# Nanobody replacements at the surface of a bacterial Rieske domain

The target is a bacterial Rieske domain-containing protein, and the sequence used here may be just one domain of it. The binding site consists mostly of loops, with a tryptophan from an adjoining strand.

Target sequence: MSQRIKMCQVNELPAGRVVEKRIMARRVAVFNDRGTFYAIESDCKHMKASLAAGEVAEGVVTCRWHQWKYDLRTGECLGRPGMRLRTYPVEIVDDTIILVV

The starting binder is a 116-residue nanobody (VHH): QVQLVESGGGLVRTGGSLRLSCAASGSISKIVFTKWYRQAPGLQREWIATIFYYGEIEYASSVEGRFTGSRENEETVYLYLNNLEPEDTAVYYCEVEDMDTFPTYWGQGTQVTVSS

The predicted pose of the binder on its target:
């Protein structure tokens, strides 16, 4: 059964801001890349550093610790098969960003 | 220099089970990621599982629910292959990434053949 979880309002997440919440056993972050919102698991597969502190550019988040890069749309670690982060569908309802878990 | 040896392959009937092992013969760090790949004749090598040093395991959708990984220690991991189908016939390889020194190591592969 899927769950719908309110993360924040759209106006709370301009470019450069990230919201991160623990959802069950995982930390999940919502990123704003050029007006599109993406929700992905935020523990880097390397050493579990938070990707919420990472840099976002052109659909990619870069982990601050060791510069591992993840495609925000797919969760794939660039150049590293099998290091994929889970992605979550994002819905916007009445200017509220909602994750479908 | 680290050497990886896969073992445990063999011939098994559809529905059968095997346990593969990947053992490192040398000094490696505690921060290692062990990946399992397989390659069937005429196909590209397919990632099937990653066993993380911190205990999590990720599986490709093609094997999820049927294959189970485990880590015994930094040098040795297993892959349990259950409910095998002829489509699982392949050479299975392990890859170890030693993130402390940043080299990647590969094994020679172990053949798994699933007969109908």
């Amino acid at each position: 059964m899927s769950q719908r979880i309110k993360m924040c309002q759209v106006n709370e997440l301009p470019a450069g801001r990230v919201v991160e919440k623990r959802i069950m056993a995982r930390r999940v972050a919502v990123f704003n890349d050029r007006g599109t919102f993406y929700a992905i698991e935020s523990d880097c597969k390397h050493m579990k550093a938070s990707l919420a502190a990472g840099e976002v550019a052109e659909g990619v988040v870069t982990c601050r610790w060791h510069q591992w890069k993840y495609d925000l749309r797919t969760g794939e670690c660039l150049g590293r098969p099998g290091m994929r982060l889970r992605t979550y569908p994002v819905e916007i309802v009445d200017d509220t960003i909602i994750l479908v878990v | 220099q680290v050497q990886l040896v896969e073992s445990g392959g063999g011939l098994v009937r559809t529905g059968g089970s095997l346990r593969l092992s990947c053992a490192a013969s040398g000094s490696i760090s505690k921060i290692v990621f062990t990946k399992w790949y397989r390659q069937a004749p005429g196909l590209q090598r397919e990632w099937i599982a990653t066993i993380f040093y911190y205990g999590e395991i990720e599986y490709a959708s093609s094997v999820e629910g049927r294959f189970t990984g485990s880590r015994e220690n930094e040098e040795t991991v297993y892959l349990y292959l259950n409910n095998l189908e002829p489509e699982d016939t392949a050479v299975y390889y392990c890859e170890v990434e030693d993130m402390d020194t940043f080299p990647t190591y590969w094994g020679q592969g172990t053949q798994v053949t699933v007969s109908s």

Residues are numbered sequentially along each chain, without an antibody numbering scheme. All structures and binding changes are computed predictions, and none is measured. Each mutant is built from and compared with the current lead, initially the starting design.

## 1. Positions 33 and 50

Replacing F with I at position 33 in CDR1, together with T to K at position 50 in CDR2, is predicted to be very harmful. In the current lead, F33 lies against target H46, W68 and M83, while T50 touches M83 and hydrogen-bonds to the G82 backbone. The mutant cannot be placed reliably. Losing the ring or crowding a charge into the interface could each be responsible.

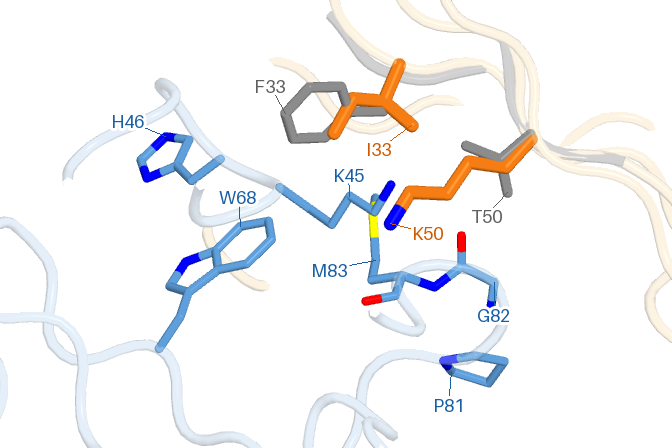
F to I at position 33 and T to K at position 50, overlaid on the earlier pose near H46, W68, G82 and M83, with old side chains gray, new ones orange and target residues blue. Here and below, any dashes link polar atoms that lie close in one sampled model; a bond that most other predictions lack is treated as absent in the text.

## 2. Position 53

Y to S at position 53 in CDR2 is expected to hurt badly. Y53 hydrogen-bonds to the backbone of target H46, and with serine no dependable pose emerges. The short side chain presumably cannot fill the space the tyrosine occupies beside this loop.

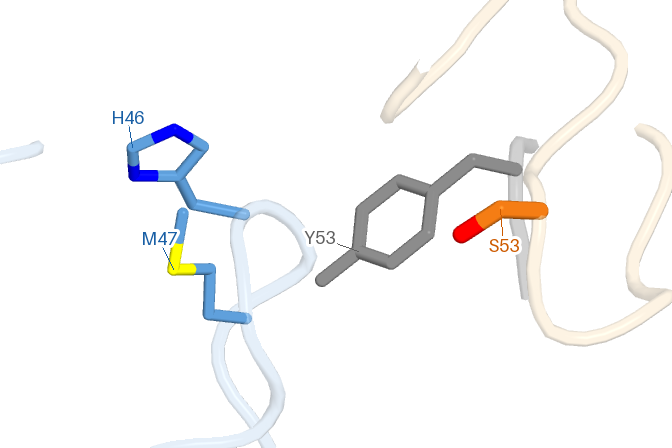
Y to S at position 53, with target H46 and M47.

## 3. Position 50

T to Y at position 50 is expected to help, and this mutant becomes the current lead. Where threonine bonded to the target's G82 backbone, tyrosine bonds to the P81 backbone and rests against R80 as well as M83. A broad ring with a polar tip plausibly suits this mix of nonpolar surface and exposed backbone.

The pose also shifts. Binder W47 gains contact with target P81, Y53 meets M47, and E97 forms a hydrogen bond to H46. In exchange, binder I31 leaves M47, F33 leaves H46, and K35 loses its bond to the P81 backbone. The benefit may therefore reflect the whole rearrangement.

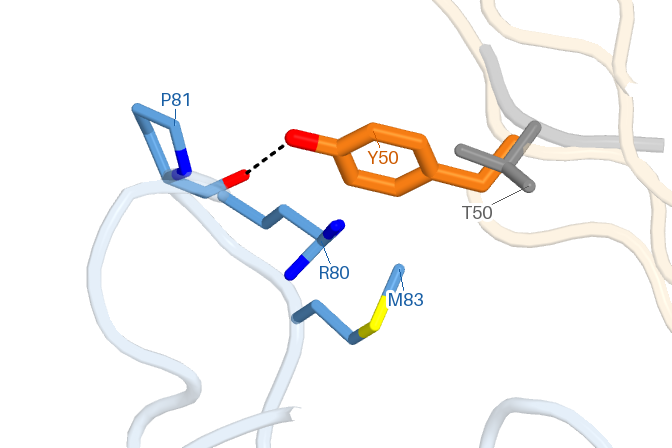
T to Y at position 50 near target R80, P81 and M83, with the old binder overlaid on the new pose.

## 4. Positions 33 and 54

Combining F to W at position 33 with Y to H at position 54 in CDR2 is predicted to be highly harmful. F33 sits against target W68 and M83, while Y54 contacts K45 and K48 and bonds to the K45 backbone. The mutant's placement is too uncertain to interpret. Tryptophan may be too bulky or histidine too short, and the pairing cannot distinguish these.

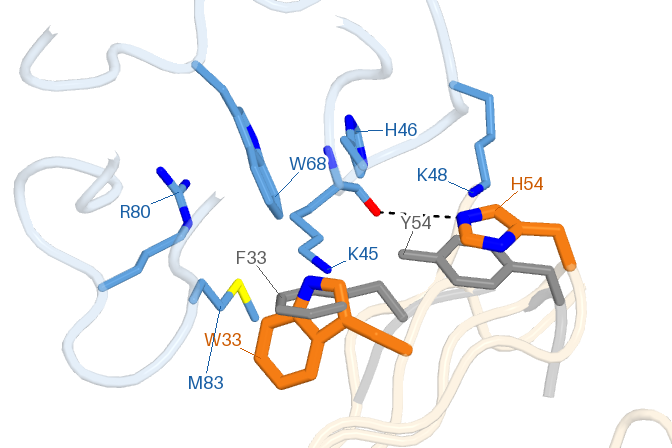
F to W at position 33 and Y to H at position 54, with target K45, K48, W68 and M83.

## 5. Positions 52 and 58

Two CDR2 replacements, F to Y at position 52 and E to D at position 58, are together predicted to be helpful, and both are carried forward. Y52 keeps the ring's contacts with target K45 and M83, and D58 keeps the salt bridge to K45. Binder Y50 additionally settles against P81. These conservative changes may refine the fit, but neither can be credited alone.

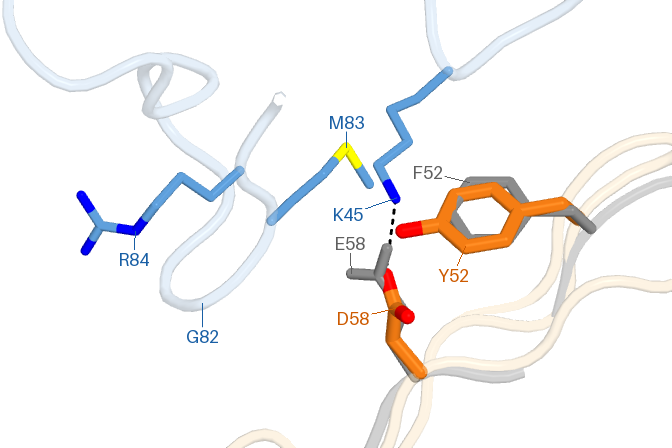
F to Y at position 52 and E to D at position 58, with target K45, G82 and M83.

## 6. Positions 50 and 54

Y to L at position 50 plus Y to T at position 54 is expected to hurt severely. In the current lead, Y50 covers target R80, P81 and M83 and bonds to the P81 backbone, while Y54 lies against M47 and K48. No trustworthy pose remains. Removing both rings probably sacrifices too much contact surface, though their separate shares are unknown.

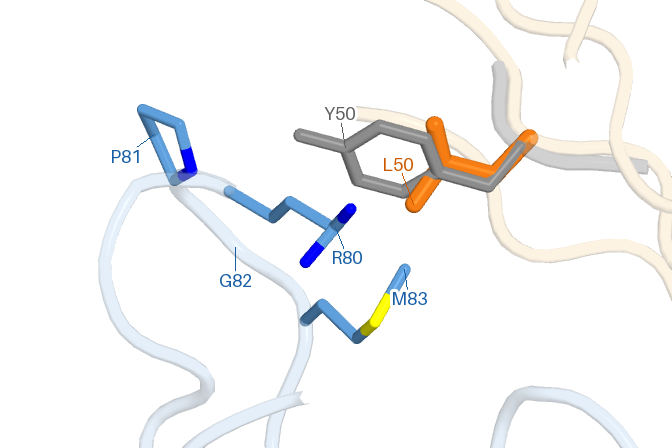
Y to L at position 50, overlaid on the earlier pose near target R80, P81 and M83.

## 7. Position 97

In CDR3, E to L at position 97 is predicted to be very harmful. Glutamate both touches and hydrogen-bonds to target H46, whereas leucine only grazes H46 and W68. Binder Y50 also loses its close fit against P81. Because this replacement stands alone, it suggests that H46 needs a polar partner here, a role a hydrocarbon side chain cannot fill.

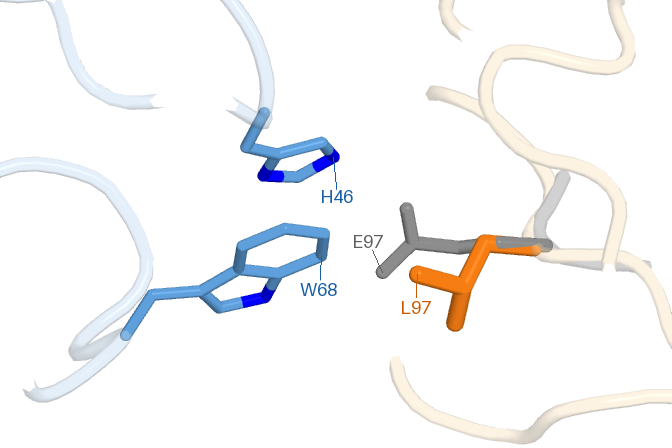
E to L at position 97, with target H46 and W68.

## 8. Position 58

D to T at position 58 is predicted to be harmless, with no clear gain, so the current lead keeps aspartate. The salt bridge to target K45 disappears, and threonine merely brushes G82. The bridge apparently contributes little, perhaps because water competes for both charges.

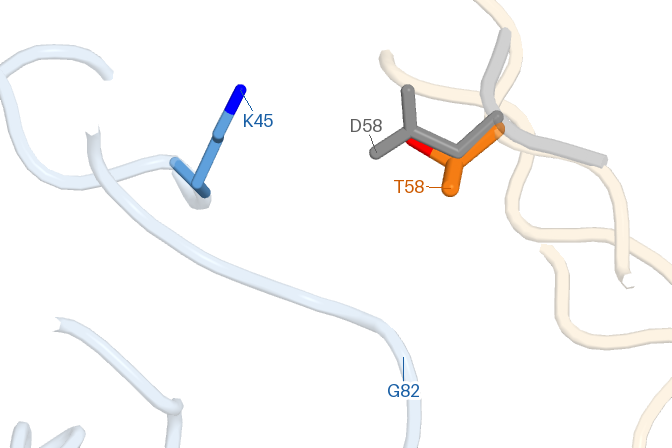
D to T at position 58, with target K45 and G82.

## 9. Position 35

K to T at position 35 in CDR1 is expected to help, and it joins the current lead. Neither residue has a persistent contact with the target, since the lysine lost its bond to P81 when the pose shifted. The contacts do not explain the gain, although removing a long, charged side chain with no target partner could ease nearby packing.

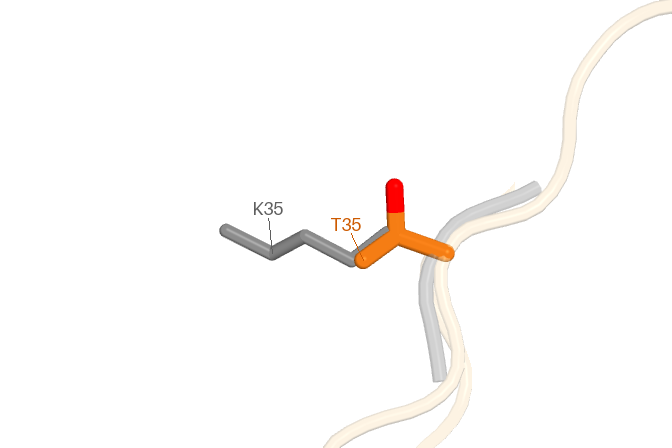
K to T at position 35, with no target residue close enough to be drawn.

## 10. Position 53

Y to K at position 53 is expected to hurt substantially. Lysine still touches target M47, as tyrosine does, but the neighboring binder Y54 moves toward M47 and loses both its side-chain contact and its backbone hydrogen bond with K45. Taken with the serine mutant, this suggests that the ring at position 53 helps hold CDR2 in place. A positive charge may also be unwelcome near target K45 and K48.

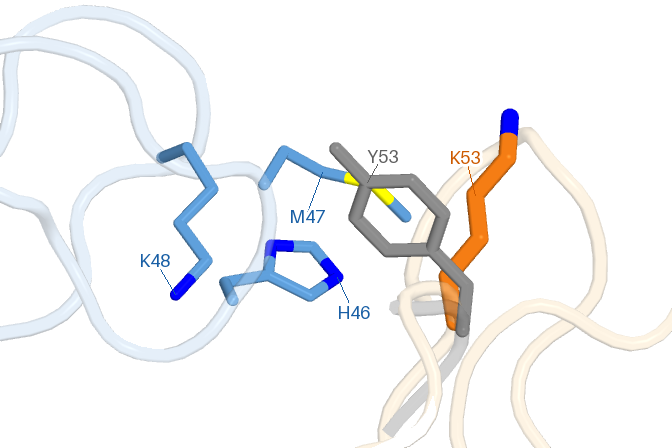
Y to K at position 53, with target H46, M47 and K48.

## 11. Positions 33 and 102

The mutant with F to Y at position 33 and F to S at position 102 in CDR3 is predicted to be strongly harmful. Y33 retains the contacts with target W68 and M83, but S102 keeps none of those that F102 makes with H46, M47 and H66. A new salt bridge from binder E56 to target K48 does not compensate. The lost ring is the likelier cause, although a cost from the hydroxyl at position 33 cannot be excluded.

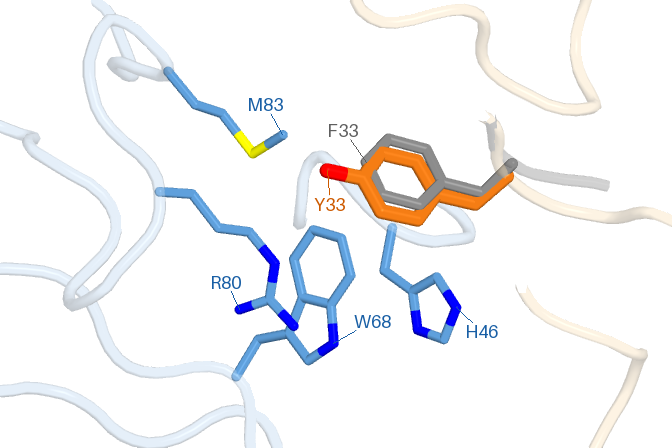
F to Y at position 33, with target H46, W68, R80 and M83.

## 12. Positions 33 and 52

Pairing F to M at position 33 with Y to E at position 52 is expected to hurt greatly. The original rings flank target M83, with F33 also touching W68 and Y52 touching K45. The mutant finds no reliable binding position. Glutamate could in principle pair with K45, but flexible side chains probably cover this surface less well than the rings do.

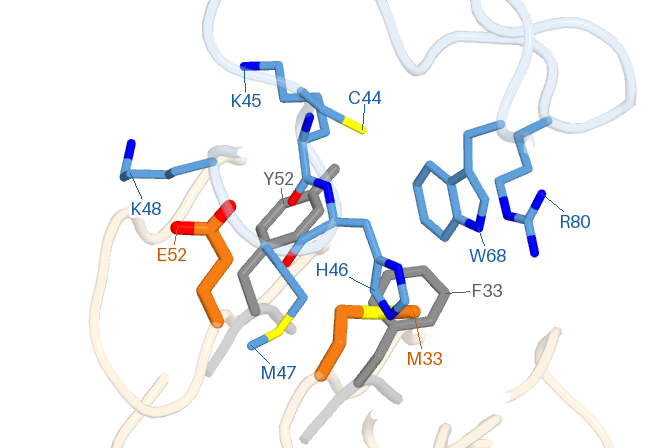
F to M at position 33 and Y to E at position 52, with target K45, H46 and W68.

## 13. Position 102

F to Y at position 102 is predicted to be harmless but brings no advantage, and phenylalanine stays. Tyrosine preserves the contacts with target H46 and H66 while giving up M47. An aromatic ring against the histidines thus seems to be the useful feature, with room for a hydroxyl.

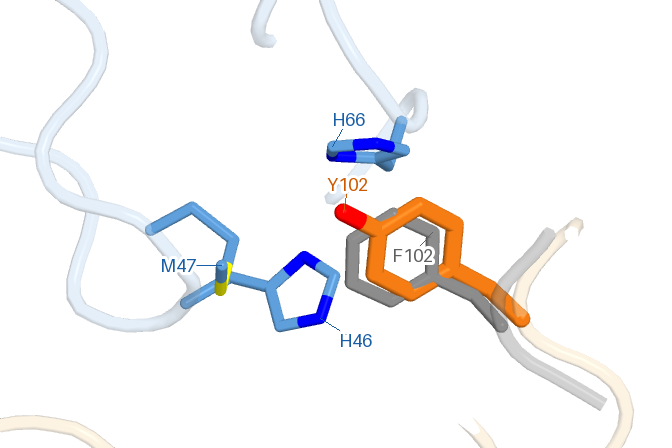
F to Y at position 102, with target H46, M47 and H66.

## 14. Positions 52 and 56

Y to H at position 52 with E to S at position 56, both in CDR2, is predicted to be very harmful. H52 still touches target M83 but trades side-chain contact with K45 for a bond to its backbone. E56 only skims K45 and K48, and S56 makes no lasting contact. Binder Y54 also moves from K45 toward M47, and D58 loses its salt bridge. The loosened hold around K45 may explain the decline, but either replacement could trigger it.

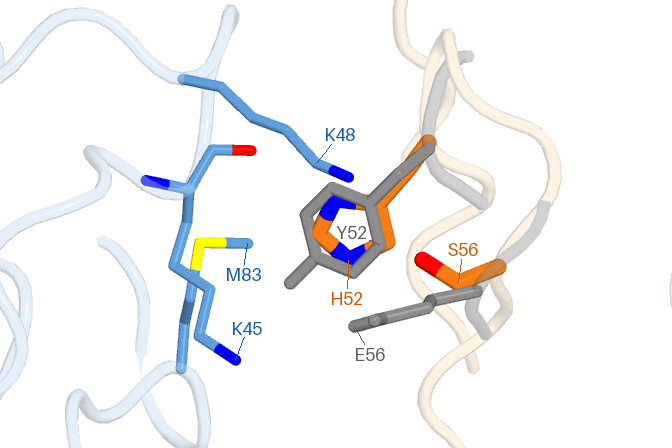
Y to H at position 52 and E to S at position 56, with target K45, K48 and M83.

## 15. Positions 58 and 102

D to Y at position 58 alongside F to T at position 102 is expected to hurt considerably. The replacements remove the acid paired with target K45 and the ring against H46, M47 and H66, and the resulting pose is unreliable. Since the salt bridge was dispensable earlier, suspicion falls on position 102, although a bulky tyrosine at 58 may also interfere.

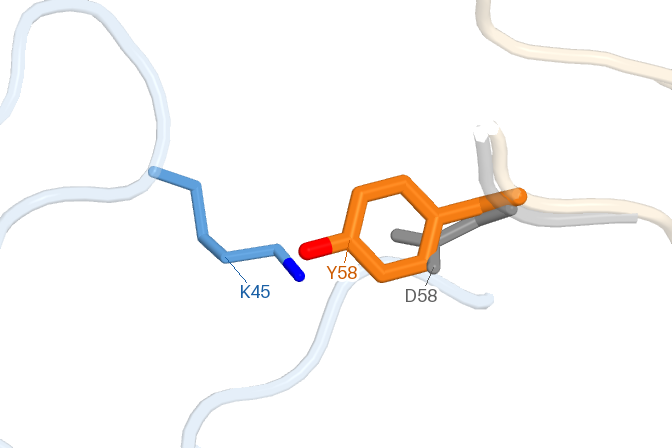
D to Y at position 58, overlaid on the earlier pose near target K45.

## 16. Positions 33 and 54

F to W at position 33 combined with Y to F at position 54 is predicted to be severely harmful. W33 keeps target W68 but loses M83. F54 lies against M47 and K48, without the tyrosine's contact and backbone bond to K45. Binder F102 also leaves M47, while E56 gains a salt bridge to K45. Both mutants containing W33 fare badly, but both also alter Y54, so extra bulk and a missing hydroxyl remain competing explanations.

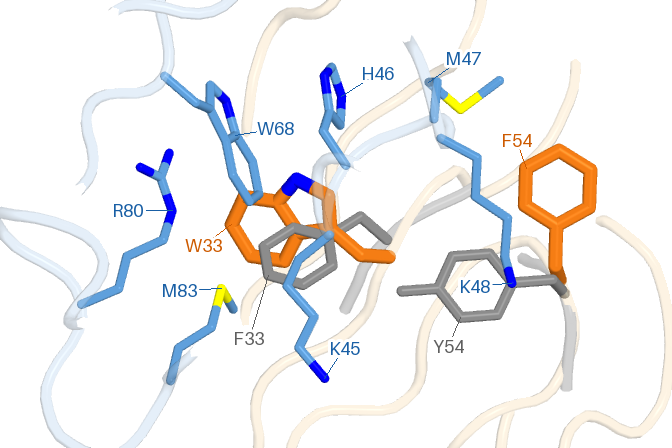
F to W at position 33 and Y to F at position 54, with target K45, M47, K48, W68 and M83.

## Final design and the target's preferences

The best design is mutant 9, which carries K to T at position 35, T to Y at position 50, F to Y at position 52 and E to D at position 58. It is predicted to bind far better than the starting design, and its interface is modelled with confidence.

Final sequence: QVQLVESGGGLVRTGGSLRLSCAASGSISKIVFTTWYRQAPGLQREWIAYIYYYGEIDYASSVEGRFTGSRENEETVYLYLNNLEPEDTAVYYCEVEDMDTFPTYWGQGTQVTVSS

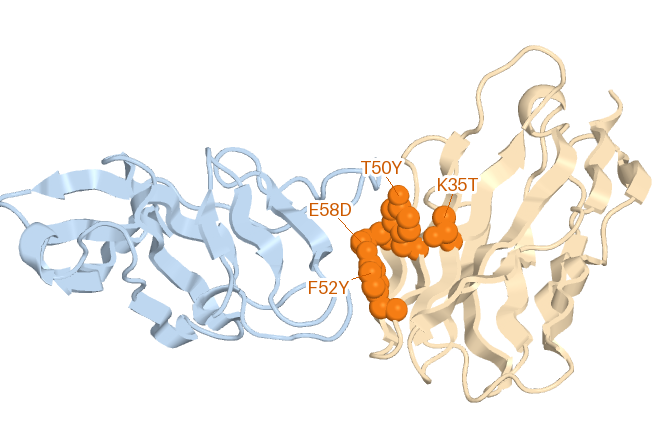
The final complex, with the target pale blue, the binder pale orange and side chains that differ from the start shown as orange spheres.

The predictions favor a largely aromatic binding face. Tyrosine at position 50 suits target R80, P81 and M83, where it offers both a ring and a hydrogen bond to the backbone, with the binder's framework W47 alongside at P81 and G82. Single replacements also support tyrosine at 53 against M47 and a polar partner for H46, glutamate, at 97. Position 102 accepts phenylalanine or tyrosine against H46 and H66.

Evidence from paired replacements is less direct, but it favors keeping F33 against W68 and M83, Y52 between K45 and M83, and Y54 along K45 and K48. Threonine is preferred to lysine at 35, and the acid at 58 appears optional. The predictions argue against trading interface rings for small or charged side chains, making position 97 hydrophobic, or relying on a new salt bridge to make up for lost ring contacts.